Mutating a nanobody against a barstar domain protein

The target is a barstar (barnase inhibitor) domain-containing protein from Gammaproteobacteria.

Target sequence: MSHDDFGLGLHDINNAGVYAIDSDDISALAAAMRDAGLKVIRIDLDGVADKRTLLARLAAQLDFPAGFGGNWDALSDNLRDLQWLPANGYALFLADVDAFRATTQKDFDTLLDVMDEASRDWVGRDVPFWVFLSQSA

Starting nanobody, numbered sequentially along the chain: QVQLQESGGGLVQAGGSLRLSCAASGSITDSDIVGWYRQAPGKQREFVAISFLELTEYAGSVKGRFTISRDNAKNTVYLQMNSLEPEDTAVYYCNVSRRITMYWGQGTQVTVSA

Every structure here is predicted, and every effect comes from comparing computed interfaces rather than from measurement.

Q: Is the Ser97Phe variant predicted to bind more tightly than the baseline, the starting nanobody?

A: No, far less tightly. The binder's Ser97, in CDR3, hydrogen bonds to the backbone of Ala20 in a target strand. Phenylalanine has no hydroxyl and probably fits poorly against that polar backbone, though the variant cannot be placed reliably enough to tell.

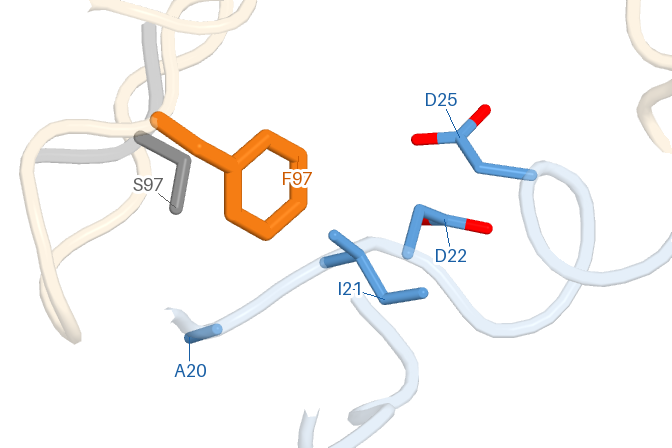
Ser97Phe near target Ala20 and Asp25, with the old side chain gray, the new one orange and target residues blue. Dashes in these pictures mark polar contacts in a single prediction; the text follows the consensus of the predictions, so the two can differ.

Q: Should I prioritize Ser97Leu when choosing binders to make?

A: No, predicted binding falls sharply. Leucine is smaller than phenylalanine, but its side chain cannot bond to target Ala20 either. The binding mode is again uncertain, and Ser97 stays.

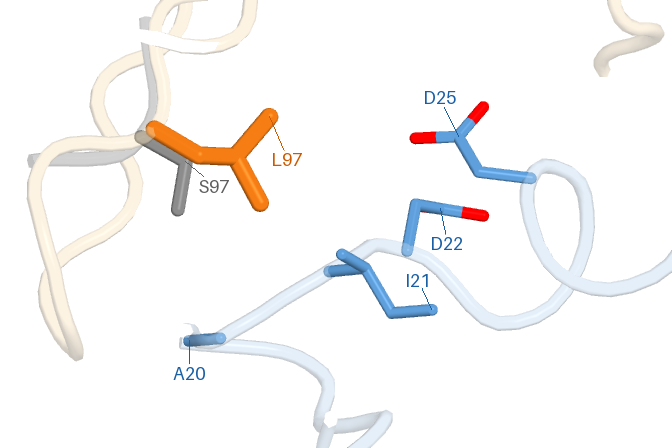
Ser97Leu near target Ala20, Ile21, Asp22 and Asp25.

Q: Do Ser31Tyr and Leu53Asp together weaken or strengthen the modelled association?

A: They weaken it, leaving no dependable model of the complex. The binder's Ser31, in CDR1, only grazes target Asn15 and Tyr19, while its Leu53, in CDR2, rests on target Gly9 and Trp130. A charge may suit that nonpolar contact poorly, but neither mutation can be blamed alone.

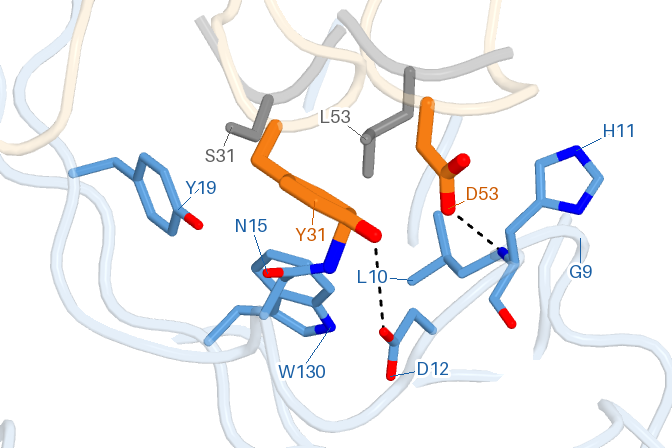
Ser31Tyr and Leu53Asp near target Gly9, Asn15, Tyr19 and Trp130.

Q: Could you assess whether Met102Ala is expected to make a better or a worse binder?

A: A much worse one. The binder's Met102, in CDR3, lies along the target strand at Ala20, Ile21 and Asp22. The variant's position is unresolved, but alanine is presumably too short to cover that stretch.

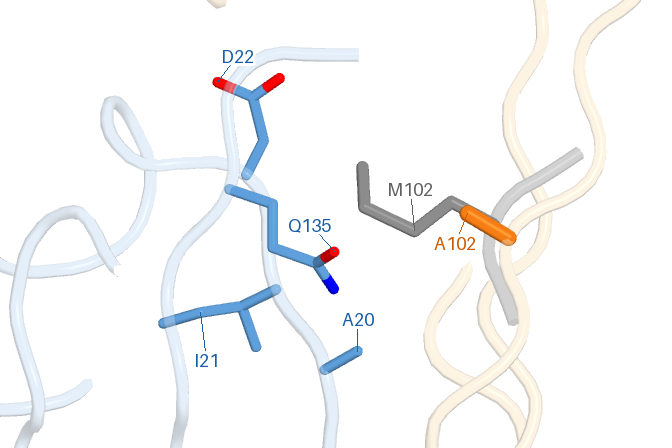
Met102Ala near target Ala20, Ile21, Asp22 and Gln135.

Q: What effect does Arg99His have on computed affinity?

A: None discernible, so the baseline stands. The binder's Arg99, in CDR3, forms a salt bridge with target Asp116 and a hydrogen bond to the backbone of target Val18. Histidine loses both but keeps the backbone-to-backbone bond with target Ala20, suggesting that the main chain matters more here.

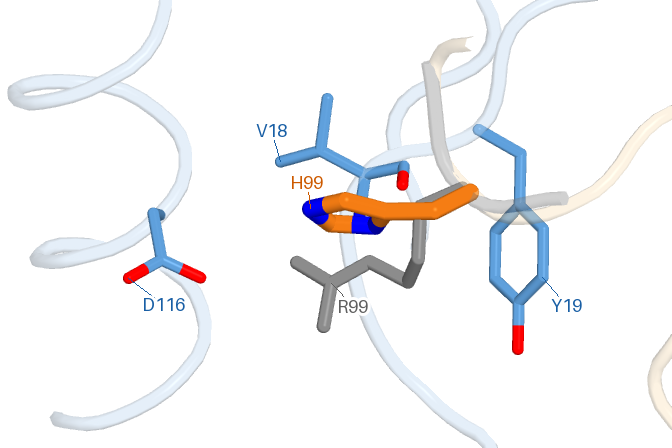
Arg99His near target Val18, Tyr19 and Asp116.

Q: Does Ile50Val undermine the baseline's predicted binding?

A: No, it keeps pace, but is not adopted. The binder's Ile50, in CDR2, sits against Asp25 and Leu29 of a target helix. Valine, a carbon shorter, only brushes Asp25, so that packing seems to contribute little.

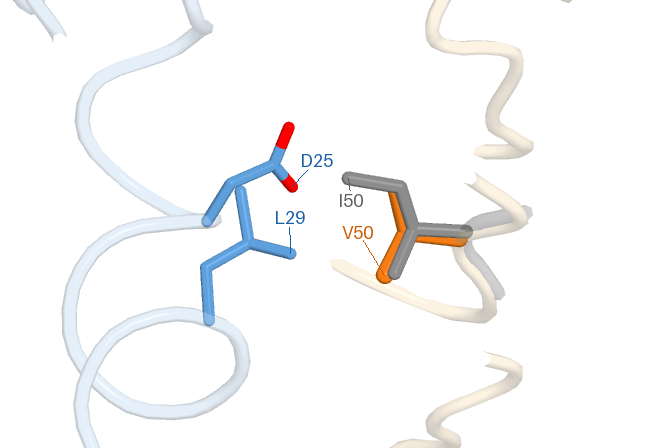
Ile50Val near target Asp25 and Leu29.

Q: Is the variant with Ile33Tyr and Glu57Asn expected to bind more tightly than the baseline?

A: No, much less tightly. The binder's Ile33, in CDR1, meets the ring of target Tyr19, and its Glu57, in CDR2, touches Ala28 on the target helix. A bulky tyrosine could crowd the strand, but with paired mutations and no trustworthy placement the cause stays open.

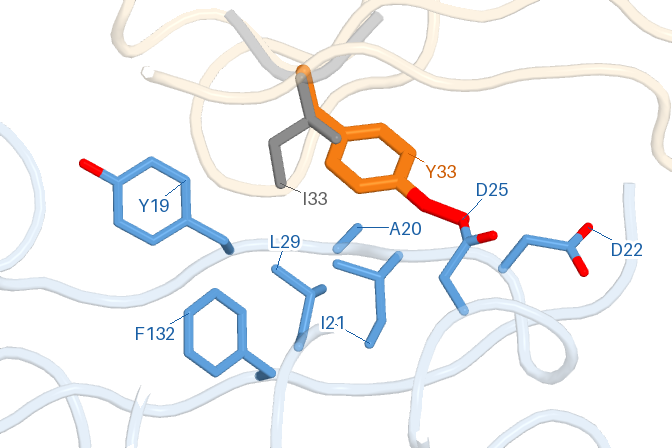
Ile33Tyr near target Tyr19, Ile21, Asp25 and Phe132.

Q: Does Phe52Val deserve priority for production?

A: No, predicted binding drops steeply. The binder's Phe52, in CDR2, nestles among the target's aromatic strand residues Tyr19, Trp130 and Phe132. Valine is hydrophobic too, but probably leaves much of that space empty. The modelled complex becomes unreliable.

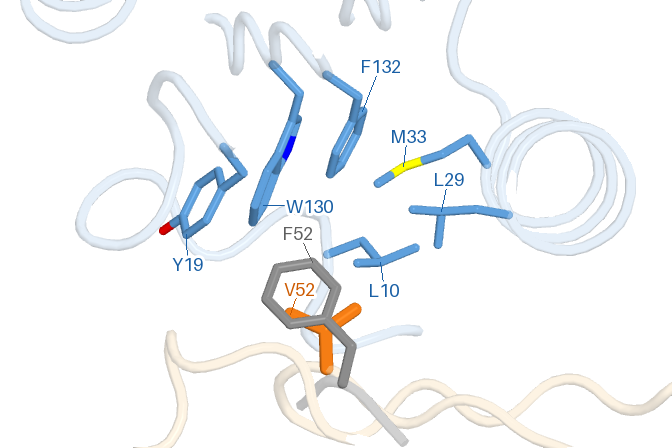
Phe52Val near target Tyr19, Trp130 and Phe132.

Q: Do Leu53Gln and Thr101Glu together weaken or strengthen the computed association?

A: They weaken it greatly, and no clear binding mode emerges. Glutamine puts a polar group where the binder's Leu53 meets target Gly9 and Trp130. Glutamate replaces the binder's Thr101, a CDR3 residue just within reach of target Ala20, adding negative charge toward an acidic target. Either could be responsible.

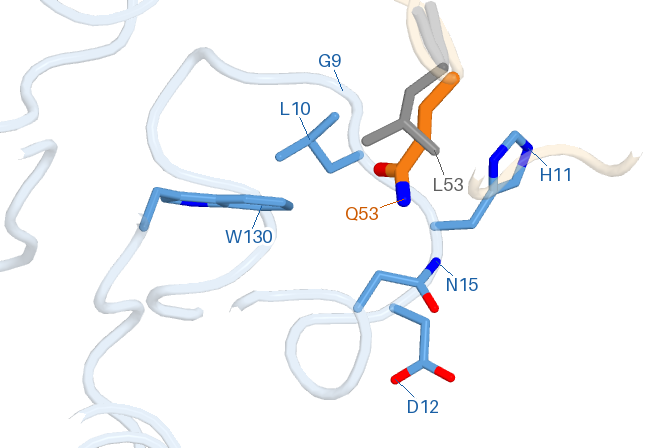
Leu53Gln near target Gly9, Leu10, Asn15 and Trp130.

Q: Would you judge the Arg99Gln variant a better or a worse binder in the model?

A: Neither; it stays comparable, and the baseline keeps arginine. Like histidine, glutamine gives up the links to target Asp116 and Val18 while preserving the main-chain bond to target Ala20. The positive charge appears dispensable.

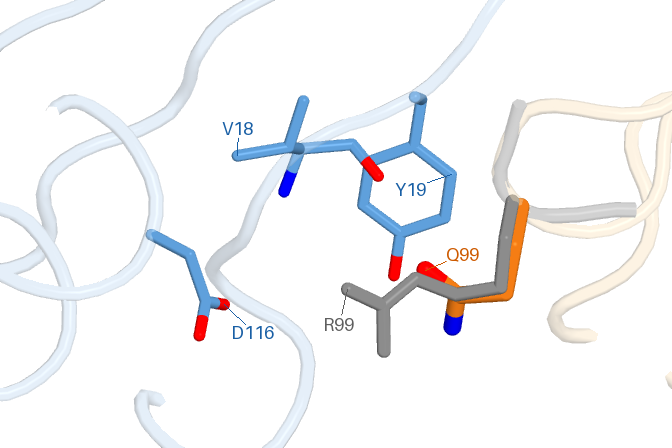
Arg99Gln near target Val18, Tyr19 and Asp116.

Q: How do Leu53Pro and Ser97Val together affect predicted affinity?

A: It decreases greatly, and the binder cannot be positioned with confidence. Proline restricts the CDR2 backbone where leucine meets target Gly9 and Trp130, and valine removes the hydroxyl that bonds to target Ala20. The earlier Ser97 variants suggest valine could suffice for the loss, but the effects are not separated.

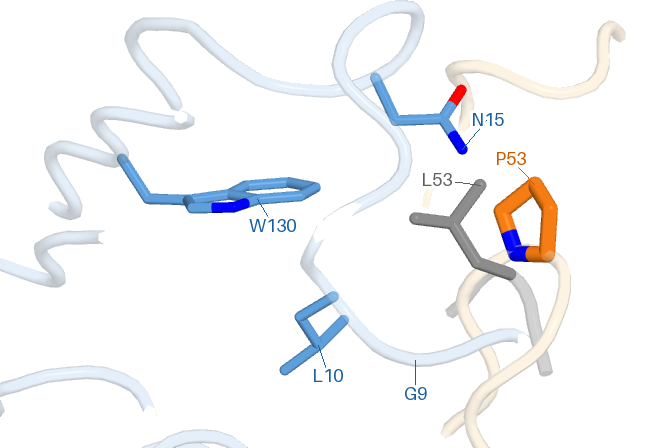
Leu53Pro near target Gly9, Leu10, Asn15 and Trp130.

Q: Does Leu55Ile undermine the binding predicted for the baseline?

A: No, it builds on it and becomes the new baseline. In CDR2, the binder's Leu55 reaches only target Ala32. Isoleucine keeps that contact and adds target Leu29, on the same helix, and Leu10, in a loop. Its earlier branching seems to fit this hydrophobic patch better, even though the binder's Met102 loses touch with target Asp22.

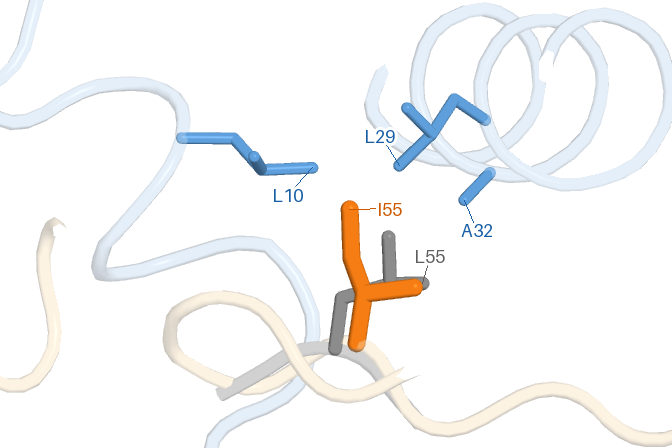
Leu55Ile near target Leu10, Leu29 and Ala32.

Q: Is the variant with Ser31Tyr and Ile55Val predicted to bind more tightly than this baseline?

A: No, far less tightly. The binder's Tyr31 leans on target Asn15, which serine hardly reached, while its Leu53 loses contact with that same residue. Val55 keeps target Ala32 but falls short of Leu10 and Leu29. Lost hydrophobic packing is a plausible cause, though tyrosine may contribute, and Ile55 stays.

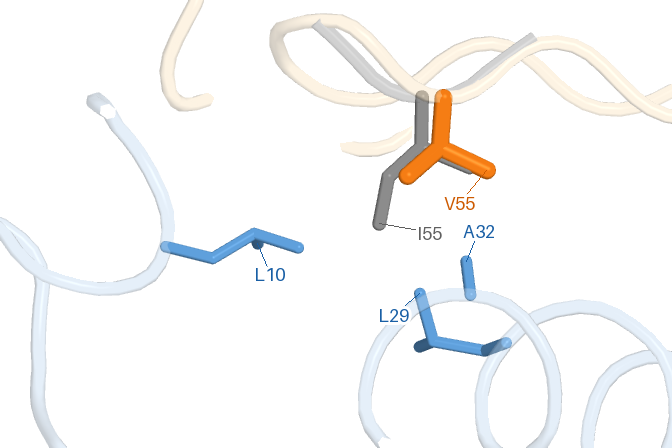
Ile55Val near target Leu10, Leu29 and Ala32.

Q: Should Ser97Arg be a priority among binders to make?

A: No, modelled binding falls. Arginine trades the hydrogen bond to target Ala20 for a salt bridge with target Asp25, and the binder's Ile100, in CDR3, loses its contact with target Leu112. The new charge pair apparently cannot make up for serine's close fit to the strand.

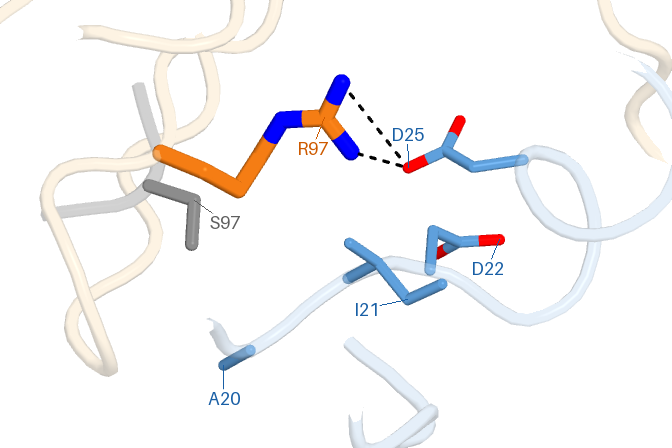
Ser97Arg near target Ala20, Asp22 and Asp25.

Q: Do Ile33Thr and Leu53Val together weaken or strengthen the predicted association?

A: They weaken it severely, leaving the arrangement uncertain. Threonine is smaller and more polar than the isoleucine facing target Tyr19. Valine shortens the binder's Leu53, which in this baseline touches target Gly9, Leu10, Asn15 and Trp130. Both could loosen the packing.

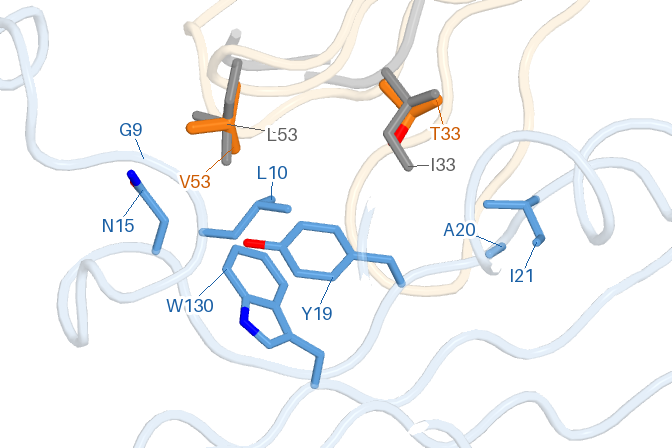
Ile33Thr and Leu53Val near target Gly9, Asn15, Tyr19 and Trp130.

Q: Could you say whether Ile33Thr alone is expected to give a better or a worse binder?

A: A far worse one, again without a reliable placement. This mutation is enough to account for the previous loss, so Leu53Val remains unjudged. Target Tyr19 seems to need a nonpolar partner of about isoleucine's size, which would also fit the earlier result with tyrosine.

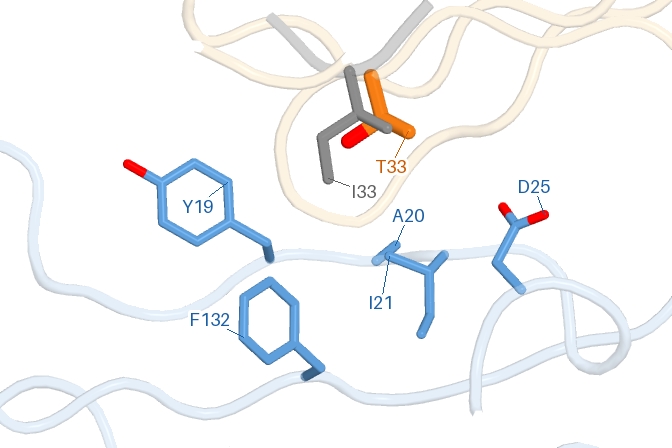
Ile33Thr near target Tyr19, Ile21 and Phe132.

Q: What does Val34Ala do to computed affinity?

A: Affinity increases, and the mutation joins Ile55 in the baseline. Neither residue at this CDR1 position touches the target steadily. Elsewhere, the binder's Met102 regains contact with target Asp22 while its framework Tyr37 loses it. The smaller side chain may let the loops settle differently, but the contacts do not explain the gain.

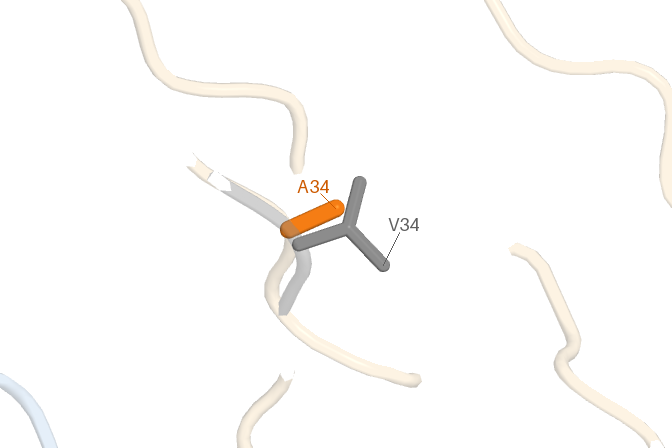
Val34Ala, with no target residue close enough to be drawn.

Q: Do Thr56Ile and Arg98Gln together undermine the baseline's predicted binding?

A: No, they build on it substantially, and both are kept. Neither binder position, 56 in CDR2 or 98 in CDR3, has a lasting target contact before or after. However, the binder's framework Arg45 gains a salt bridge with target Asp24, and its Ile100 gains contact with target Val18. The effect is probably indirect, perhaps through loop shape, and cannot be assigned to either mutation.

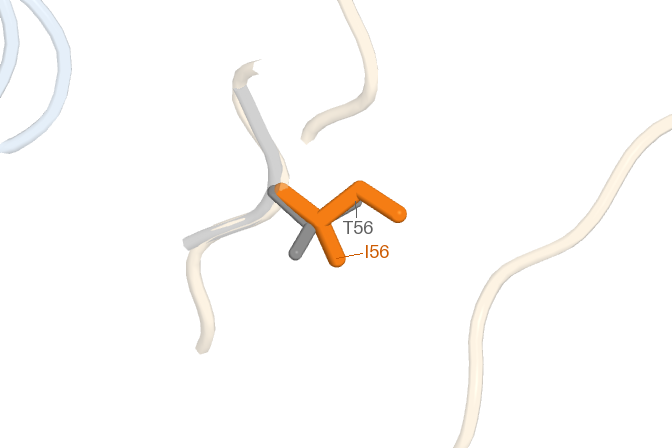
Thr56Ile, with no target residue close enough to be drawn.

The best design overall carries Val34Ala, Leu55Ile, Thr56Ile and Arg98Gln. Its interface is modelled with confidence, and it is predicted to bind far better than the starting nanobody.

Final sequence: QVQLQESGGGLVQAGGSLRLSCAASGSITDSDIAGWYRQAPGKQREFVAISFLEIIEYAGSVKGRFTISRDNAKNTVYLQMNSLEPEDTAVYYCNVSQRITMYWGQGTQVTVSA

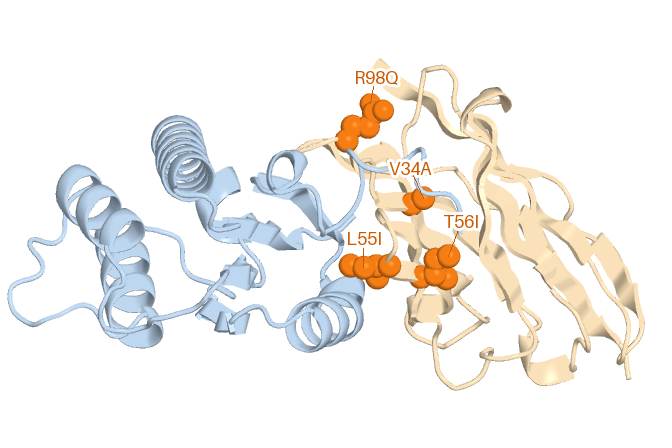
The whole final complex, with the target pale blue, the binder pale orange and side chains that differ from the start as orange spheres.

For this target, the predictions favor a binder that follows the strand from Val18 to Asp22 and covers the hydrophobic surface beside it. Along the strand, that means a small hydrogen-bonding serine at binder position 97, a long methionine at 102, and a backbone at 99 that pairs with target Ala20. Beside it, they favor isoleucine at binder position 33 against target Tyr19, an aromatic ring at 52 among target Tyr19, Trp130 and Phe132, and isoleucine at 55 spanning target Leu10, Leu29 and Ala32. Leucine at binder position 53 is worth keeping, though it was only ever changed in pairs.

In the final model, the binder's framework Tyr37 and Arg45 supply polar partners for target Asp25 and for Asp22 and Asp24, respectively, but neither was mutated. Binder positions 50 and 99 tolerate the replacements tried, while Ala34 and the pair Ile56 and Gln98 appear to help without touching the target. The predictions argue against shrinking the binder's side chains at 33, 52 or 102, and against replacing its Ser97 with something hydrophobic or bulky, even to gain a salt bridge.